Minibinder design against a Rhodobacter capsulatus nifB-region protein

The target is the uncharacterized 27.7 kDa protein in the nifB 3' region of Rhodobacter capsulatus.

Target sequence: MPEGPEPLDWTGQALECGACRFQDLLESGHCGLGWSCLNDRYAKRIERFFLLNPELADENLGHPYFETRVQAARTASVFRLPRLLADEDPAVRGMAVLRLPAAHAERLIRDPDRAVRIAVAHRLPPGGLLPMLQDKDGHVRLIVARRAETGMLPMLCADPDPEVRAEVARRIDPAFLDRFRTDPEPLVRRVAARRRPGLFVADDDLRVRHTVAEEGGREELRRLVSDPEDIIRETAIQRLAHLKE

Starting minibinder sequence: MSRRVRRFLKSDFLRSFYSVLDEELKEKVERKLRSPRGRRSFQRKMSGPPRSRSRLFLRFIEWLFTS

Backbone model:
Amino acid sequence: MPEGPEPLDWTGQALECGACRFQDLLESGHCGLGWSCLNDRYAKRIERFFLLNPELADENLGHPYFETRVQAARTASVFRLPRLLADEDPAVRGMAVLRLPAAHAERLIRDPDRAVRIAVAHRLPPGGLLPMLQDKDGHVRLIVARRAETGMLPMLCADPDPEVRAEVARRIDPAFLDRFRTDPEPLVRRVAARRRPGLFVADDDLRVRHTVAEEGGREELRRLVSDPEDIIRETAIQRLAHLKE
Amino acid sequence: MSRRVRRFLKSDFLRSFYSVLDEELKEKVERKLRSPRGRRSFQRKMSGPPRSRSRLFLRFIEWLFTS
């Protein structure tokens, strides 16, 4: 079984090695039909071409086929890569983001492709994440909530995604944790309750109040000994007995 | 490159993507592939019928940077 599809160029037409400008490479065994060719439609043959001929990568960063540009970008000189941040293909832009110094990622903060923006959110320094706070993609915003400076986090308290809000509650300055008292998601309120249990003593959710029973101090526990749920009362009574010791 | 990473990056194409990562990202790949959950998500994300190899690169980026 031959590896990969029929050897055609990126436009679907026959490869004409007899008319190719790389006759010297063909003769020296550095390319071959169906095996190693920068004009092939099959990325594996393109990749092999640049592995065998790495000095040709820089001049092929402008190739009309995006697979050829991606593969050239893997081995090209770093000094040649910044122009690829404006490439029409997201895989080309993604390769450039991965190979360039992280400061270059700023140029792709608003990239239309979510995979590129995910990489950008991981590459930017924490102080540079402000422009991505309201990204349309929830996973981008989750990365921002995990990595941004804590002073930026209050802007995410009302994020529509409870996973983002939970991460904010985990990292935000405690002075802002009262903003989570009315959060509709009990899992978010539990994260906040672990950090400031006193705010959640009267929470409607049993699991949130259980977190308060596990994490609270004497004042919270005194209120919980009258809780309607047995498990909350028992936890509070047990912990109060141990706190006196 | 560890033996486990080599086994999961069976195609030369994916090994090449691994090779351009900085050390922090290489460690992240190794950590994710060490867990059964990470290996299953890798196989799920990277399997299927993509005829375009550059789309595998975008899938790899998504897998790598999602937790």
């Amino acid at each position: 079984m031959p590896e990969g599809p029929e050897p055609l160029d990126w436009t679907g037409q026959a490869l004409e090695c007899g008319a190719c400008r790389f006759q010297d490479l063909l003769e020296s065994g550095h390319c071959g039909l169906g095996w190693s060719c920068l004009n092939d439609r099959y990325a594996k043959r393109i990749e092999r071409f640049f592995l065998l001929n790495p000095e040709l990568a820089d001049e092929n960063l402008g190739h009309p086929y995006f697979e050829t540009r991606v593969q050239a970008a893997r081995t090209a000189s770093v000094f040649r890569l910044p122009r690829l941040l404006a490439d029409e293909d997201p895989a080309v832009r993604g390769m450039a983001v991965l190979r360039l110094p992280a400061a270059h990622a700023e140029r792709l903060i608003r990239d239309p492709d979510r995979a590129v923006r995910i990489a950008v959110a991981h590459r930017l320094p924490p102080g540079g994440l402000l422009p991505m706070l309201q990204d349309k993609d929830g996973h981008v915003r989750l990365i921002v909530a995990r990595r941004a400076e804590t002073g930026m986090l209050p802007m995410l308290c009302a994020d529509p995604d409870p996973e983002v809000r939970a991460e904010v509650a985990r990292r935000i300055d405690p002075a802002f944790l009262d903003r989570f008292r009315t959060d509709p998601e009990p899992l978010v309120r539990r994260v906040a309750a672990r950090r400031r249990p006193g705010l959640f003593v009267a929470d409607d959710d049993l699991r949130v109040r259980h977190t308060v029973a596990e994490e609270g101090g004497r004042e919270e526990l005194r209120r919980l000994v009258s809780d309607p749920e047995d498990i909350i009362r028992e936890t509070a009574i047990q912990r109060l007995a141990h706190l006196k010791e | 490159m560890s033996r486990r990473v080599r086994r999961f990056l069976k195609s030369d194409f994916l090994r090449s993507f691994y090779s351009v990562l900085d050390e922090e990202l290489k460690e992240k790949v190794e950590r994710k592939l060490r867990s059964p959950r990470g290996r299953r998500s890798f196989q799920r994300k990277m399997s299927g019928p993509p005829r375009s190899r550059s789309r595998l690169f975008l899938r790899f980026i998504e897998w790598l940077f999602t937790s």

All structures and binding effects here are computed predictions that experiments would have to confirm.

Round 1 tests the F13Y variant of the binder. The predicted verdict is an equivalent, equally poor binder. Neither phenylalanine nor tyrosine at this helix 2 position gives a reliable placement on the target, so the starting design remains the running best.

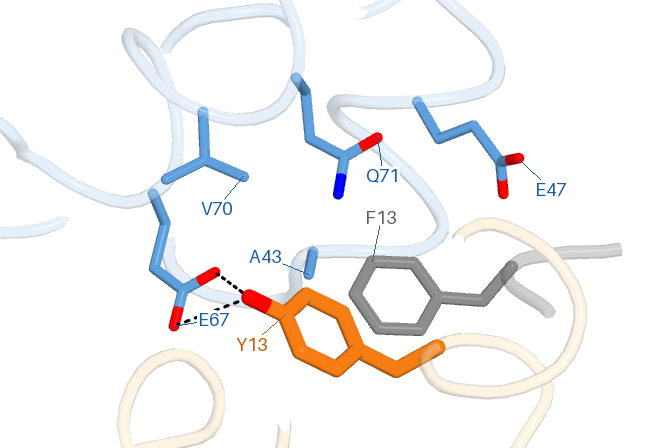
F13Y, with the old side chain in gray, the new one in orange, and target residues including A43, E47 and V70 in blue. Dashes in these pictures mark polar contacts in a single prediction; the text counts only contacts that most of the models share.

In round 2, the S16Y variant's predicted interaction with the target stays just as poor. Replacing a small serine in helix 2 with a large aromatic residue still leaves the binding mode unresolved, and the mutation is dropped.

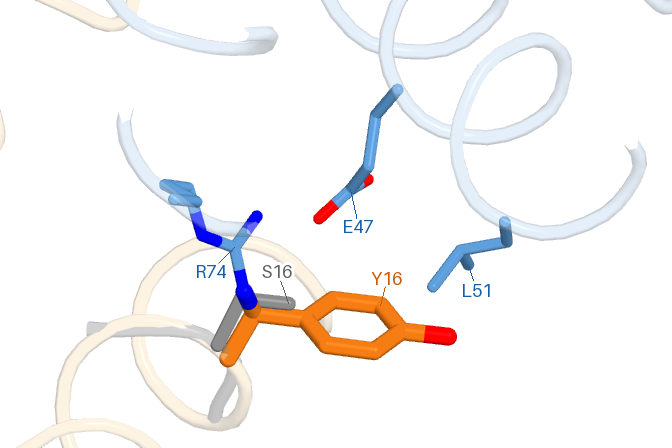
S16Y with target residues E47, L51 and R74.

Round 3 introduces L25Q in helix 3, and the predicted consequence is slightly strengthened binding. The binder now has a defined placement, with Q25 grazing target R123. A polar amide may suit an arginine neighbor better than leucine does, though so faint a contact explains little. L25Q is carried forward.

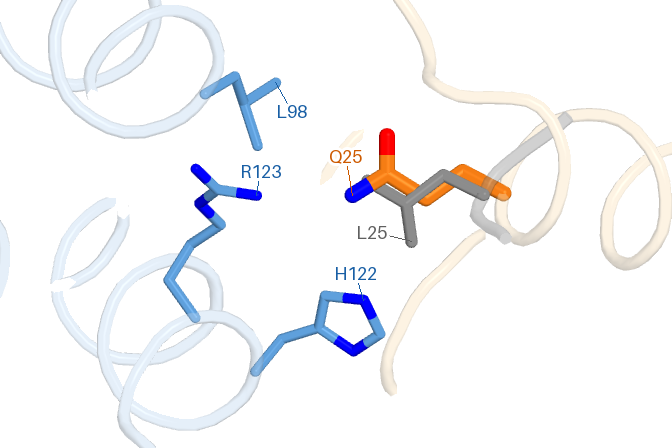
L25Q with target residues L98, H122 and R123.

Relative to the running best, F57L in round 4 strengthens the modelled association. In helix 5, F57 lies against target A91, G94, M95 and L98. The smaller leucine keeps A91 and M95, while binder I61 gains contact with target G94. Removing the ring may let the helix sit closer to this nonpolar surface. F57L is kept.

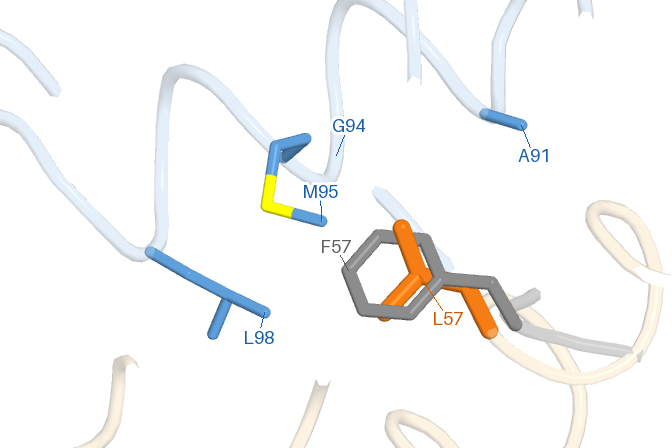
F57L with target residues A91, G94, M95 and L98.

Carrying D12E in round 5, the binder forms a predicted interaction weaker than that of the running best. D12, in helix 2, only brushes target K44 and E47, yet lengthening it by one methylene leaves the binder without a reliable placement. Those light contacts do not explain the loss, and D12 stays.

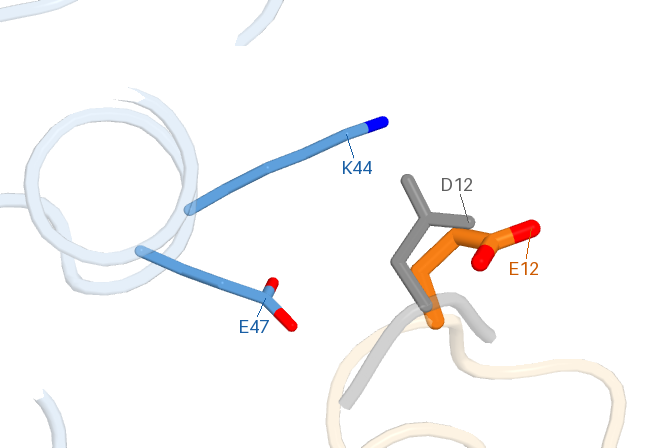
D12E with target residues K44 and E47.

Round 6 tests S16Q/L58I, and the computed verdict is a greatly impaired binder. Beforehand, S16 hydrogen-bonds to target E47 and rests against R74, while L58 in helix 5 covers target P90, A91 and A115. Afterward, no dependable complex emerges. The longer glutamine or the beta-branched isoleucine could spoil a close fit, but their effects cannot be separated. Both are discarded.

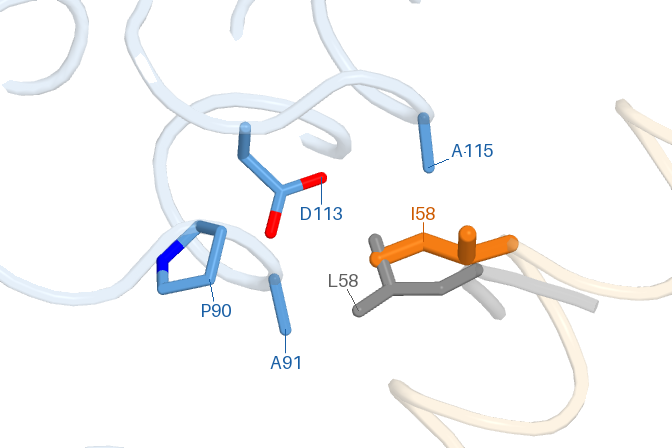
L58I with target residues P90, A91, D113 and A115.

In the F13D/R53L variant of round 7, the predicted interaction is greatly weakened. In the running best, F13 contacts target A43 and K44, and R53 in helix 5 contacts target Y42 and A43. The variant has no clear binding mode. It swaps a ring for an acid and removes a positive charge, either of which could be responsible. Neither mutation is kept.

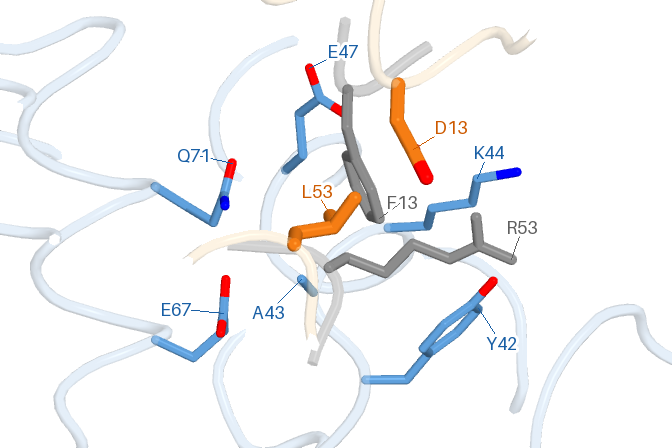
F13D/R53L with target residues including Y42, A43, K44 and E47.

Round 8 brings R53F, and the predicted consequence is greatly strengthened binding. Where arginine lies against target Y42 and A43, phenylalanine settles among V70, Q71, R74 and M95. Burying a ring there appears to outweigh several costs: binder D12 approaches the like-charged target E47, binder S19 loses its hydrogen bond to target R74, and binder R55 leaves target F66. R53F joins the running best.

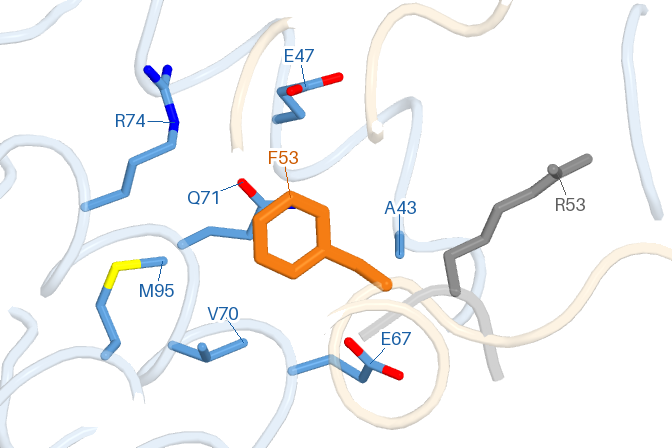
R53F with target residues including A43, V70, Q71, R74 and M95.

Relative to that design, S19D/P49M in round 9 strengthens the computed association. S19 in helix 2 only skims target R74, and D19 has no persistent partner in this model. Loop position 49 has none before or after. Binder D12 no longer sits close to target E47, which may ease repulsion, but direct contacts do not explain the gain. Both mutations are carried forward.

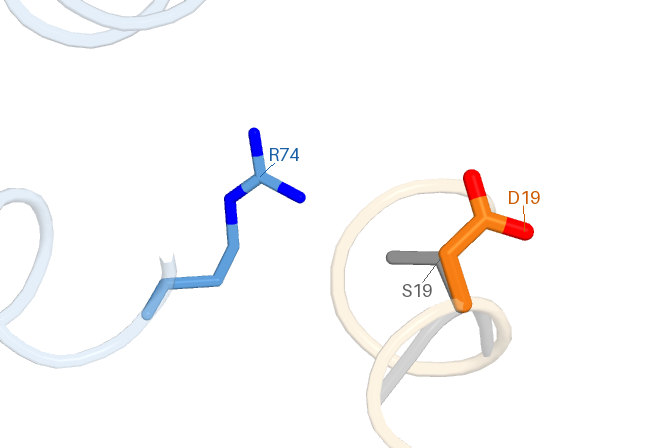
S19D with target residue R74.

Carrying L58H/E62Y in round 10, the binder is expected to interact far more weakly than the running best. Both positions are in helix 5. L58 covers target P90, A91 and A115, while binder E62 forms a salt bridge with target R114 and lies along A115 and I118. The variant cannot be placed reliably, perhaps because histidine is too polar for its patch, the salt bridge is gone, or both. The pair is rejected.

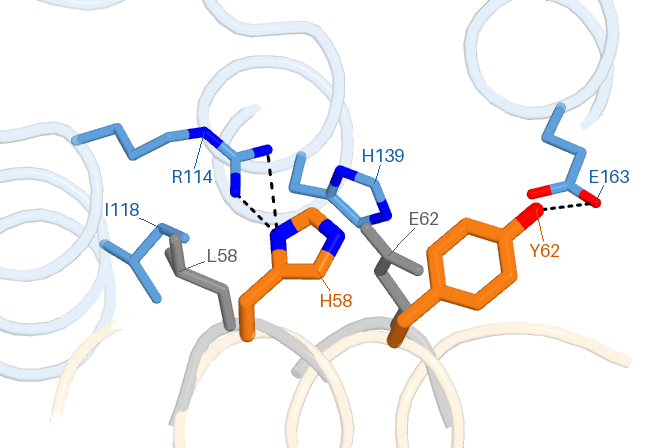
L58H/E62Y, with the old binder overlaid on the new pose, and target residues R114, I118, H139 and E163.

Round 11 tests F53L/L57V, and the predicted verdict is a severely impaired binder. The mutations shrink the side chain set among target V70, Q71, R74 and M95 and the one resting on target A91 and M95. No trustworthy placement remains, possibly because the surface around M95 is left underfilled. The binder keeps F53 and L57.

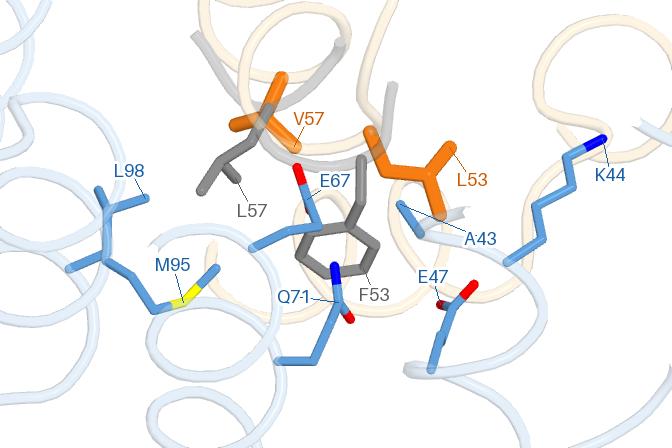
F53L/L57V with target residues including Q71, M95 and L98.

In the D12E/S54A variant of round 12, the modelled interaction is strengthened. Binder D12 by now forms a salt bridge with target K44, which E12 only grazes. In helix 5, A54 gives up serine's side-chain hydrogen bond to target E67 but retains the backbone one and the contact with F66. Binder R51 also gains packing against target Y42. Since D12E alone is unfavorable in round 5, S54A may supply the benefit, but the background differs and neither mutation is isolated here. Both are kept.

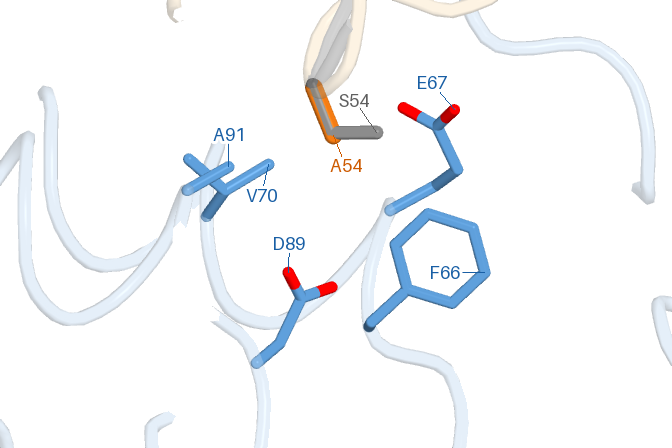
S54A with target residues including F66, E67 and V70.

Round 13 makes F13D alone, and the predicted consequence is greatly weakened binding. A ring lying across target A43, K44 and E47 becomes a negative charge beside E47, so lost packing and repulsion are likely causes. Binder D19 also loses the salt bridge to target R74 that it has in the running best. A new one between binder E12 and target R48 does not compensate, and F13 stays.

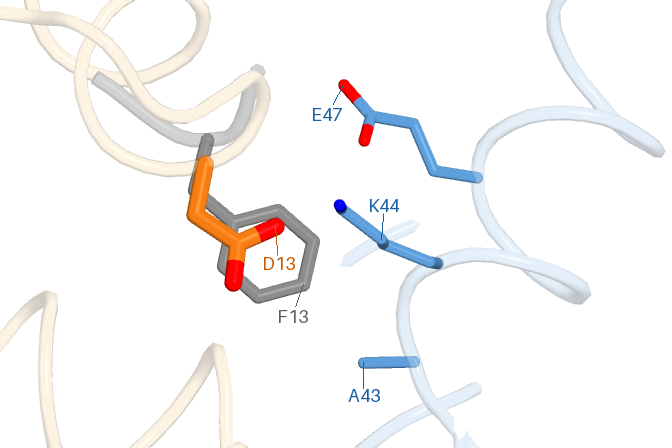
F13D with target residues A43, K44 and E47.

Relative to the running best, F53P in round 14 weakens the predicted association. Proline contacts target A43, giving up the ring's site among V70, Q71, R74 and M95 and a backbone hydrogen bond to E67. Binder S16 and D19 lose their polar links to the target as well. Binder R55 gains a salt bridge with target D89 and binder F17 reaches target M95, apparently without replacing the ring. The mutation is dropped.

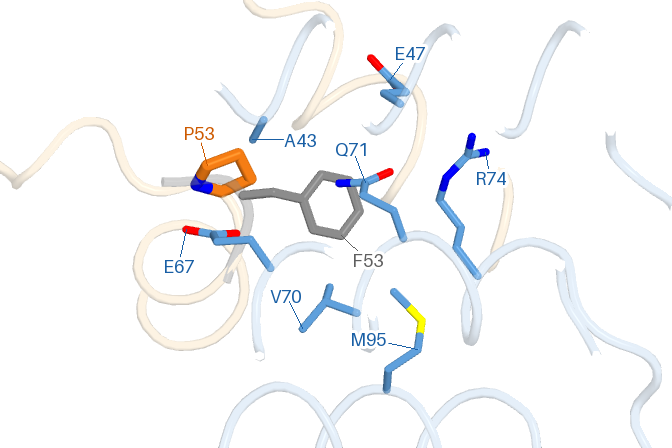
F53P with target residues including A43, V70, R74 and M95.

Carrying E12D/F53P in round 15, the binder forms a computed interaction weaker than that of the running best. P53 again lies on target A43, and binder D12 sits near the like-charged target E47. Binder F13 shifts from target A43 and K44 to V70 and Q71, seemingly an incomplete substitute for F53. Neither mutation is adopted.

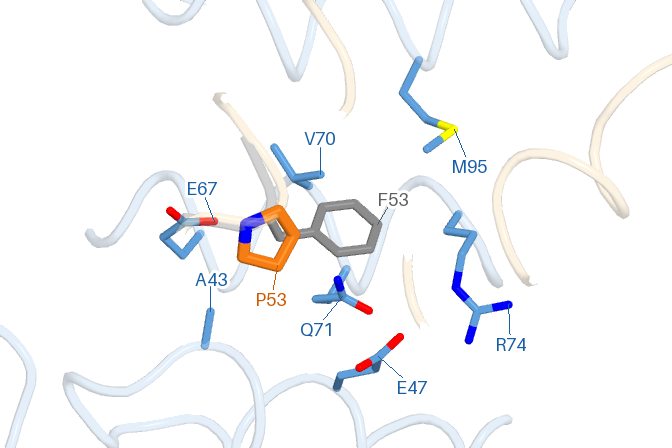
F53P in the E12D/F53P variant, with target residues including A43, E47, V70 and Q71.

The best design overall comes from round 12 and carries D12E/S19D/L25Q/P49M/R53F/S54A/F57L. It has a confidently modelled interface and is predicted to bind far better than the start.

Final sequence: MSRRVRRFLKSEFLRSFYDVLDEEQKEKVERKLRSPRGRRSFQRKMSGMPRSFARLLLRFIEWLFTS

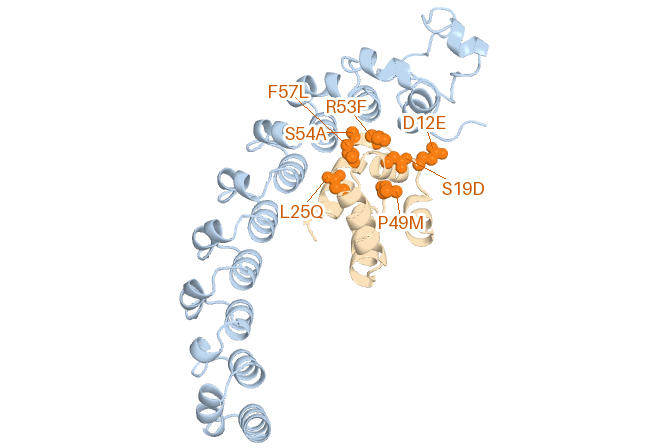
The final complex, with the target in pale blue, the binder in pale orange, and side chains that differ from the start as orange spheres.

The predictions favor a binder that lays a largely nonpolar helix 5 across the target's helices. The clearest preferences are phenylalanine at binder position 53, among target V70, Q71, R74 and M95, and leucine over phenylalanine at 57, against target A91 and M95. Alanine is accommodated at 54. Binder L58, I61, F65 and T66 extend the packing from target P90 to H139, and binder E62 pairs with target R114, though none of these is tested alone.

On binder helix 2, the models favor F13 over target A43, K44 and E47. The best design also has a small hydrogen-bonding S16 beside target E47, nonpolar V20 against target M95, and acidic D19 and loop residue D22 paired with target R74 and R123. The predictions argue against aspartate at binder position 13, proline at 53, shrinking 53 and 57 together, and the pairs S16Q/L58I and L58H/E62Y. Position 12 is best judged in context, with care over bringing its negative charge close to target E47.